Biochemist: The target is the sporulation protein SsgA: MERPVSVVEHELELNLVLSPEHSVPVPARLSYGSHDPYAVYVTFHLDTGNPVTWVFARELLVEGTFRPCGQGDVRIWPTRSGRRSVLCLALSSPAGDALLEAPLPAVAAWLERAHRLVPPGSEMSTLDMDGSLAELLA

The starting minibinder is: SERERRRREYVEELRELQREYPEEFEEFRRYRRRGGRGRLSERTERVILRLMLVFVELKNVFNLIESDDAFFEALR

The two are predicted to dock like this:
């Protein structure tokens, strides 16, 4: 029996914050697929060529649109920049720290599409566990 | 490095889950072969959810290891 895989994607511009007075716009893509229903993918392109992908638990990103949260080296929180609602995504590492700002309404709307594709509680029905396991252990 | 240690810890947790819960993995694979229809036991749901949380962390660690030096150098 074939199982359909469905994907919701959204392209947007993030701000990569280098200092309090300096940020750089970065084109990015949000991606969510029914075969990997617990994860969301953020892929962005620096001018140096290779894309970079960060992976978050879907429900952690959802929580971050409402209140500060984190997992491991990742912190997510909502804030305001002037009159704009902004979602902050911060990564801490020995090589450096990175802070991305995203338009919160756009991320929240995309997460609503992800929730319509795979409602919370129904993730197991579309999950491709063995595909993910093979990828991670290869 | 600390990230490489975390990676090894997550991979070991994946392997331990597979060894400790063989009936739950088999139940999930049967569920999968049925196209995700029917019911999973609550214990299998908990085991598979725990596995998927480990998957998310491991994917993030892999991507950061592969991109860390190039990404932060490009930011400078």
């Amino acid at each position: 029996m074939e199982r359909p895989v469905s994907v919701v994607e959204h392209e947007l511009e993030l701000n990569l914050v280098l200092s309090p007075e300096h940020s750089v716009p970065v084109p990015a893509r949000l991606s969510y697929g029914s075969h990997d229903p617990y994860a969301v993918y953020v892929t962005f392109h620096l001018d140096t060529g290779n894309p970079v992908t960060w992976v978050f638990a879907r429900e952690l990103l959802v929580e971050g649109t409402f209140r500060p949260c984190g997992q491991g080296d990742v912190r997510i929180w909502p804030t305001r920049s002037g009159r704009r609602s902004v979602l902050c995504l911060a990564l801490s590492s020995p090589a450096g720290d990175a802070l991305l700002e995203a338009p919160l309404p756009a991320v929240a709307a995309w997460l609503e599409r992800a929730h319509r594709l795979v409602p919370p509680g129904s993730e197991m029905s579309t999950l491709d566990m063995d595909g993910s396991l093979a990828e991670l252990l290869a | 490095s600390e990230r490489e240690r975390r990676r090894r810890e997550y991979v070991e947790e994946l392997r331990e889950l597979q060894r400790e819960y063989p009936e739950e993995f088999e139940e999930f694979r049967r569920y999968r072969r049925r196209g995700g229809r029917g019911r999973l036991s609550e214990r299998t749901e908990r085991v598979i959810l725990r596995l998927m949380l480990v998957f998310v962390e491991l994917k993030n660690v892999f991507n950061l290891i592969e991109s860390d030096d190039a990404f932060f150098e490009a930011l400078r």

Structural biologist: All the structures and outcomes here are computed predictions, untested by experiment.

Biochemist: Binder E45, in helix 3, only grazes target M124. Could E45N weaken the interaction?

Structural biologist: Yes, it is predicted to weaken it greatly. The variant cannot be placed on the target with confidence. So slight a contact doesn't explain that, though asparagine is a poor helix former and may unsettle helix 3.

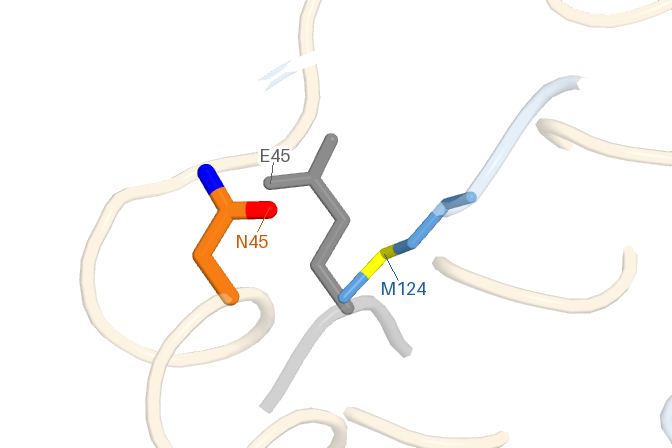
E45N beside target M124, with the old side chain gray, the new one orange and the target's residues blue. Only one of the repeated predictions is pictured each time, with dashes for its possible hydrogen bonds; the text counts only contacts that most of the models share.

Biochemist: Binder R6, in helix 1, forms a salt bridge with target D73. Could R6H cost the binder some grip?

Structural biologist: No, the modelled grip stays about as before, and the baseline is unchanged. Histidine finds no lasting contact, which suggests that this salt bridge contributes little.

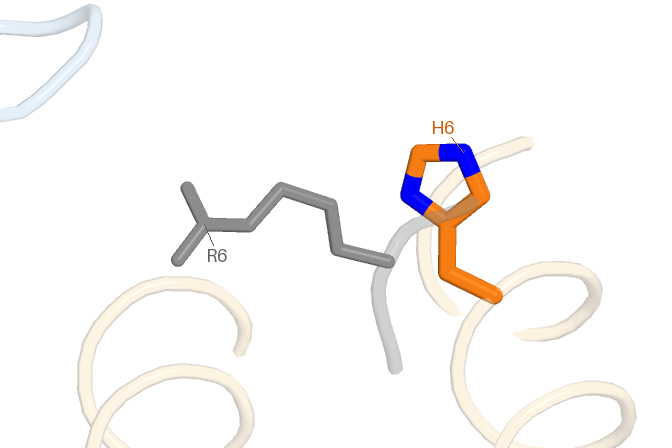
R6H, with the old binder laid onto the new pose and no target residue near enough to draw.

Biochemist: Binder I48, in helix 3, rests against target M124. Is the I48V variant a stronger or weaker binder than the baseline?

Structural biologist: Weaker, by prediction. Valine touches both M124 and M129 of the target, so the contacts offer no clear reason. With one carbon fewer, it may fill the space less snugly.

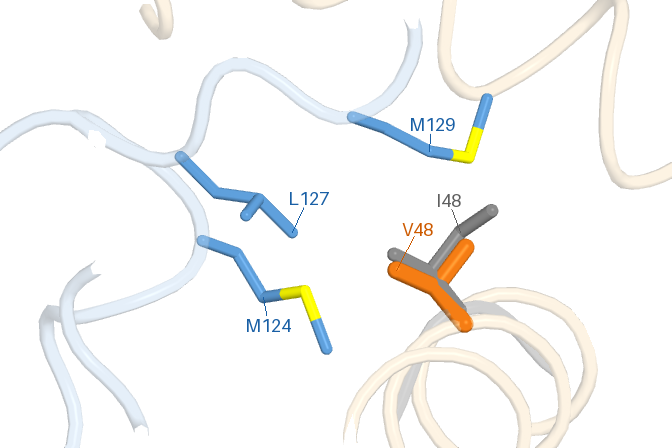
I48V with target M124, L127 and M129.

Biochemist: Binder F25, in helix 2, lies against target M129. Is it true that F25A would leave binding unaffected?

Structural biologist: No, predicted binding drops sharply, and no reliable pose emerges. The ring probably helps cover the methionine or braces the binder's own helices, and a methyl group is too small for either job.

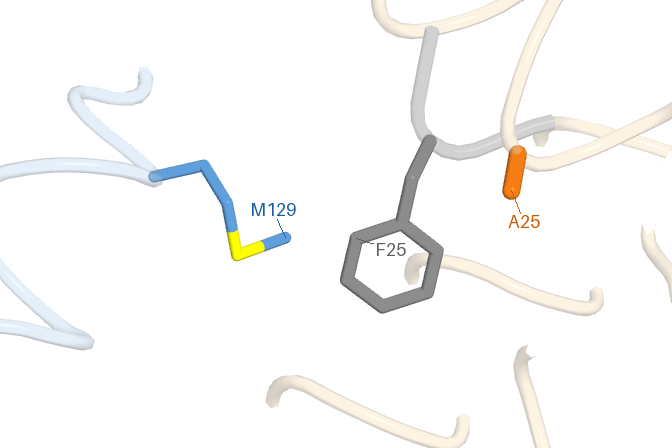
F25A beside target M129.

Biochemist: In binder helix 2, Y31 touches target M124 and S125, hydrogen bonding to the latter's backbone, while R32 bonds to the target's L127 backbone and lies against its like-charged R3. In helix 3, F55 meets target S132, L133 and L136, and E57 hydrogen bonds to target Q71. Tell me what Y31W, R32K, F55M and E57R together do to affinity.

Structural biologist: They leave predicted affinity about unchanged, so none is kept. Binder W31, M55 and R57 retain their neighbours, though the hydrogen bonds from positions 31 and 57 go. K32 bonds to the target backbone at M124, S125 and L127. Gains and losses may cancel, but the individual effects can't be separated.

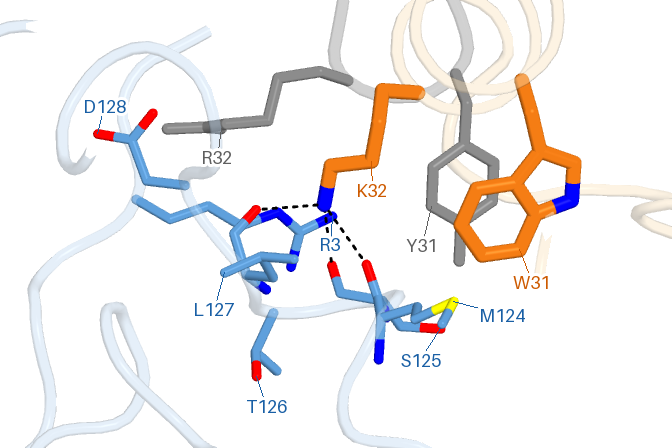
R32K and Y31W with target R3 and the stretch from M124 to D128.

Biochemist: In binder helix 3, E45 and I48 adjoin target M124, and L58 touches target L136. Binder K59 pairs with the target's D36, hydrogen bonds to its Y41 and touches its V55 and L136. Could you help me understand how combining E45I, I48V, L58Y and K59I affects recognition?

Structural biologist: Predicted recognition suffers badly, with no dependable placement of the binder. Isoleucine cannot make the lysine's polar contacts, which is a plausible cause. But I48V is already unfavorable alone and position 45 is sensitive, so no single mutation takes the blame.

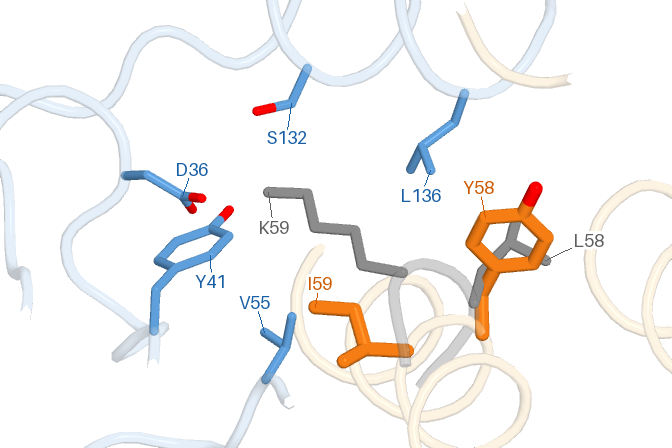
K59I and L58Y, laid onto the earlier design's pose, with target D36, Y41, V55, S132 and L136.

Biochemist: Binder L75, at the end of helix 3, nestles against target L16 and L18. Could L75Y weaken the interaction?

Structural biologist: Yes, a large loss is expected, and the bound arrangement becomes uncertain. Those two strand leucines offer a greasy surface, where tyrosine's ring and hydroxyl may be too bulky or too polar.

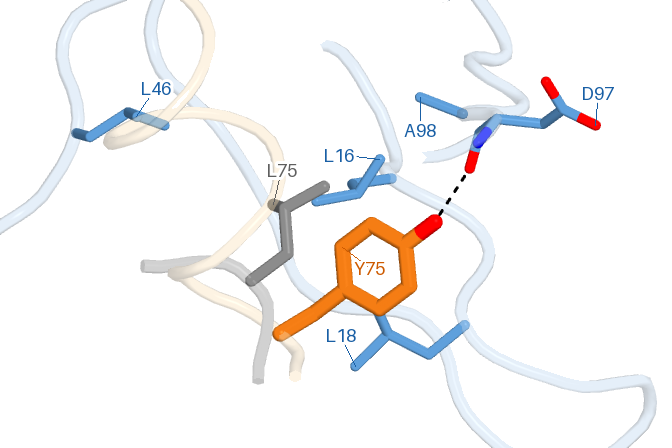
L75Y among target L16, L18, L46, D97 and A98.

Biochemist: Back to binder F25, which sits on target M129. Could F25Y cost some grip?

Structural biologist: Yes, the computed grip loosens, though less than with alanine. Tyrosine still reaches M129, but binder R29 stops packing against target M129 and D130, and binder R6 loses its salt bridge, while some nonpolar contacts appear elsewhere. The position seems to prefer a ring without a hydroxyl.

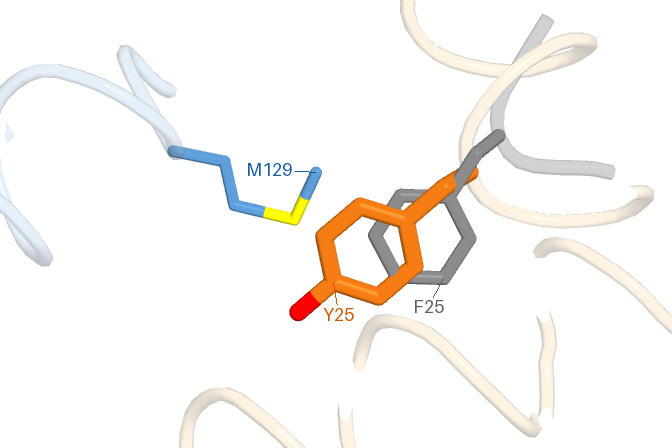
F25Y beside target M129.

Biochemist: Binder G36, in a loop, skims target R3 and S125. In helix 3, M52 contacts target Y38 and L127, N60 touches target V55 and hydrogen bonds to its backbone, and F72 covers target A95, G96 and D97. Is a variant with G36Y, M52K, N60Y and F72Y stronger or weaker than the baseline?

Structural biologist: Far weaker in the prediction, with no trustworthy pose to inspect. A charge in a nonpolar site at 52 or a lost backbone bond at 60 could be responsible, but this variant isolates neither.

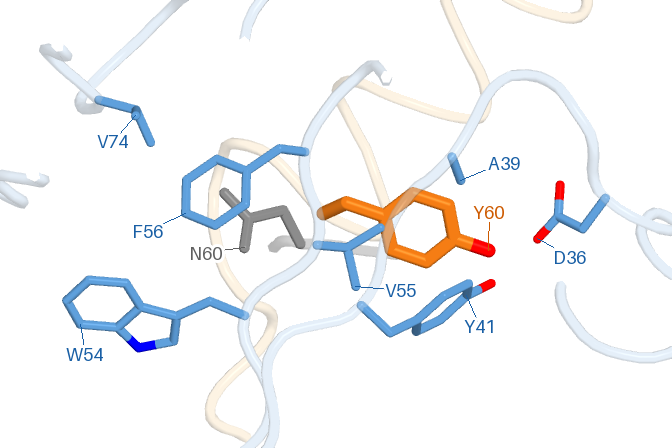
N60Y, laid onto the earlier design's pose, with target residues including Y41, W54, V55 and F56.

Biochemist: Binder E45, again, only brushes target M124. Is it true that E45R would leave binding unaffected?

Structural biologist: Yes, predicted binding is essentially unaffected, and the baseline stands. Arginine makes fuller contact with M124, to no clear benefit. Since either charge is tolerated and asparagine is not, a long, helix-friendly side chain may be what matters.

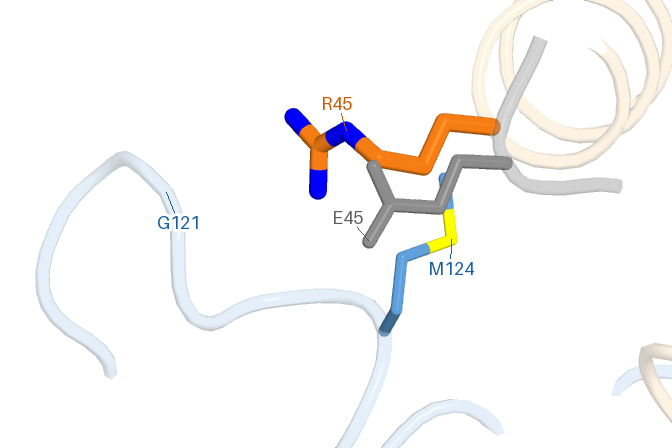
E45R with target G121 and M124.

Biochemist: Binder L49, in helix 3, leans on target Y38. Tell me what L49K does to affinity.

Structural biologist: It raises predicted affinity, and this variant becomes the baseline. Lysine keeps the Y38 contact and adds a salt bridge to target E59. Its carbon chain probably stands in for leucine while its charged tip reaches the acid. Elsewhere, binder R3 gains a salt bridge with target D73.

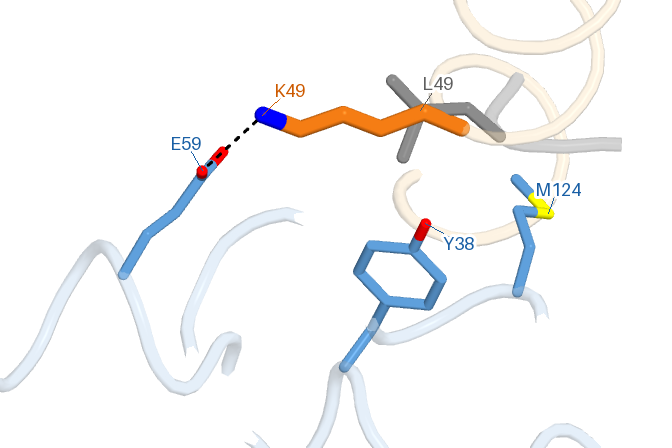
L49K with target Y38, E59 and M124.

Biochemist: Take that binder R3, in helix 1, now paired with target D73. I wonder how R3D affects recognition.

Structural biologist: Recognition is predicted to suffer. The salt bridge disappears, and aspartate hardly reaches target P94. A short acidic side chain is probably repelled by D73 and has little packing to offer in return.

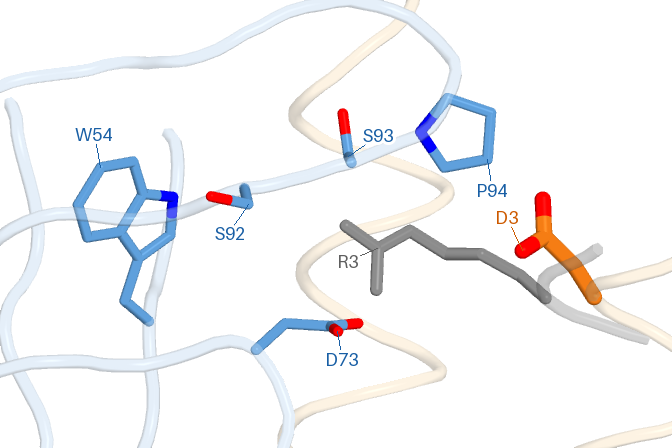
R3D with target W54, D73, S92, S93 and P94.

Biochemist: In this baseline, binder F72 in helix 3 contacts target W54, S93 and A95 through A98. Could F72R weaken the interaction?

Structural biologist: Yes, it is expected to weaken it. Arginine keeps only a glancing contact with target A95, the binder shifts, and its R3 parts from target D73. A flat, nonpolar ring likely fits against these strands better than a flexible, charged chain.

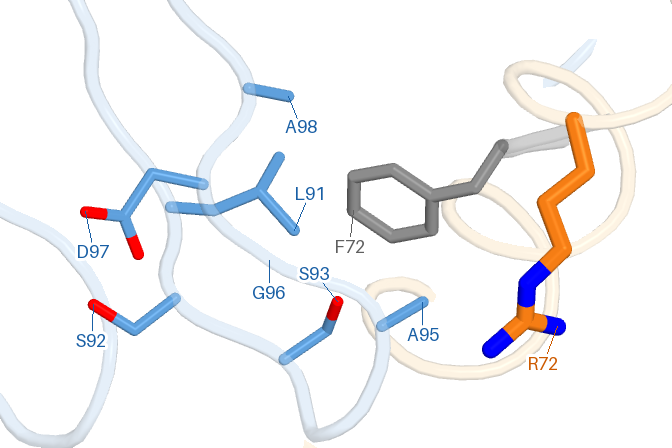
F72R with target L91 to S93 and A95 to A98.

Biochemist: With the same ring lying on that patch around target W54, could F72S cost the binder some grip?

Structural biologist: Yes, the modelled grip loosens greatly. Serine, too, just skims target A95. Both replacements give up the ring's broad contact, and tiny serine may leave the larger gap, though its contacts don't explain the difference.

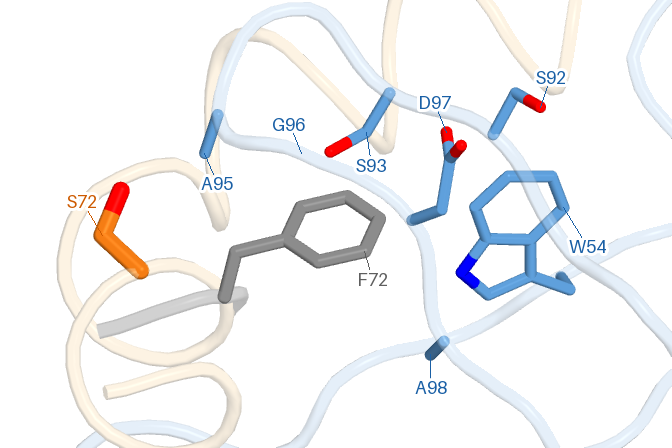
F72S with target W54, S92, S93 and A95 to A98.

Biochemist: Binder M52, in helix 3, now touches target Y38, L127 and L133. Is the M52A variant stronger or weaker than the baseline?

Structural biologist: Stronger, as computed, so M52A joins L49K in the baseline. Alanine still meets target Y38 and L127. Binder R29 and F55 gain contact with target M129, and binder L14 with target L137. The smaller side chain may let the surrounding surfaces settle together.

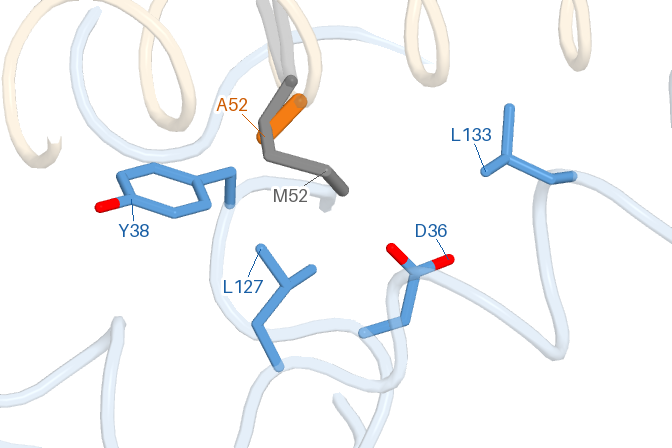
M52A with target D36, Y38, L127 and L133.

Biochemist: Binder R3 pairs with target D73. In helix 3, L51 touches target M129, F55 lies against target M129, S132, L133 and L136, and F62 meets target L136. Is it true that R3L, L51A, F55R and F62L together would leave binding unaffected?

Structural biologist: No, predicted binding rises, and all four enter the baseline. Binder R55 forms a salt bridge with the target's D36 and hydrogen bonds to its D128 backbone, while still lying along M129 and L136. Binder L3 rests on target P94, whereas A51 and L62 scarcely reach their old partners. The arginine's polar contacts are an attractive explanation, but no variant tests it alone.

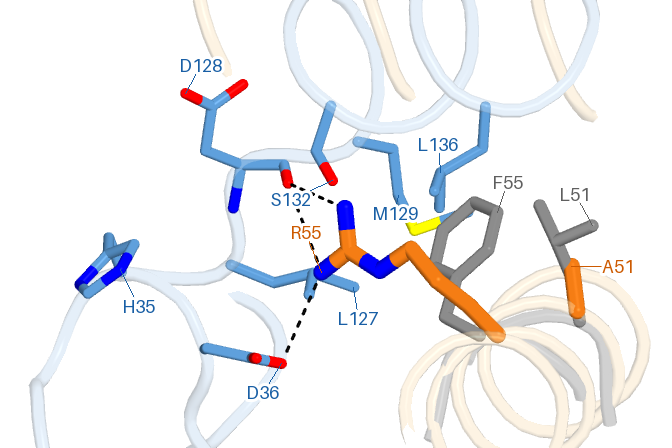
F55R and L51A with target residues including D36, D128, M129 and L136.

Biochemist: Binder N60, in helix 3, touches target V55 and hydrogen bonds to its backbone. Could you help me understand the effect of N60I on recognition?

Structural biologist: Modelled recognition suffers severely. Isoleucine only grazes target V55 and A57, and binder K49 loses its salt bridge to target E59. Asparagine's amide probably satisfies an exposed backbone group on the target strand, which a hydrocarbon side chain cannot do.

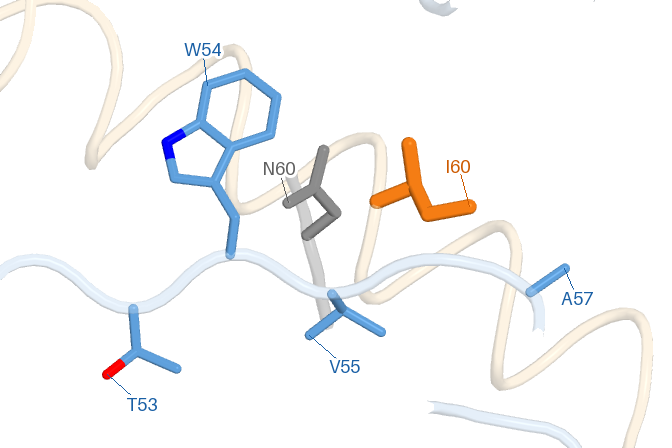
N60I with target T53, W54, V55 and A57.

Biochemist: Which design comes out best overall?

Structural biologist: The one carrying R3L, L49K, L51A, M52A, F55R and F62L. It is predicted to bind far better than the start, with a confidently modelled interface. Its sequence is: SELERRRREYVEELRELQREYPEEFEEFRRYRRRGGRGRLSERTERVIKRAALVRVELKNVLNLIESDDAFFEALR

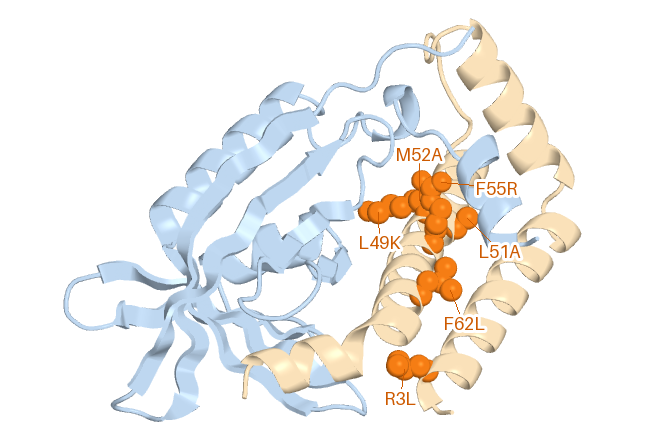
The whole final complex, with the target pale blue, the binder pale orange and the side chains that differ from the start as orange spheres.

Biochemist: What does this target want from a binder, then?

Structural biologist: The predictions favor an interface carried mainly by helix 3. Its far end should offer the target's strands nonpolar side chains: phenylalanine at 72 and leucine at 75, alongside F71, which makes broad contact but is never varied. Asparagine suits 60, where it bonds to the backbone of target V55. Near target M124 and M129, isoleucine is preferred at 48 and phenylalanine at 25, although the latter loses its direct contact in the final design.

They also favor a small residue at 52 and lysine at 49, which lies along target Y38 and reaches E59. Binder R55 and K59 similarly combine packing with salt bridges to target D36, though their support comes only from combined mutations. Position 6 tolerates histidine, and 45 accepts a long side chain of either charge. The changes to avoid, by these predictions, are an acid at binder position 3, asparagine at 45, tyrosine at 25 or 75, smaller side chains at 25 or 48, polar replacements for the ring at 72, and loss of the amide at 60.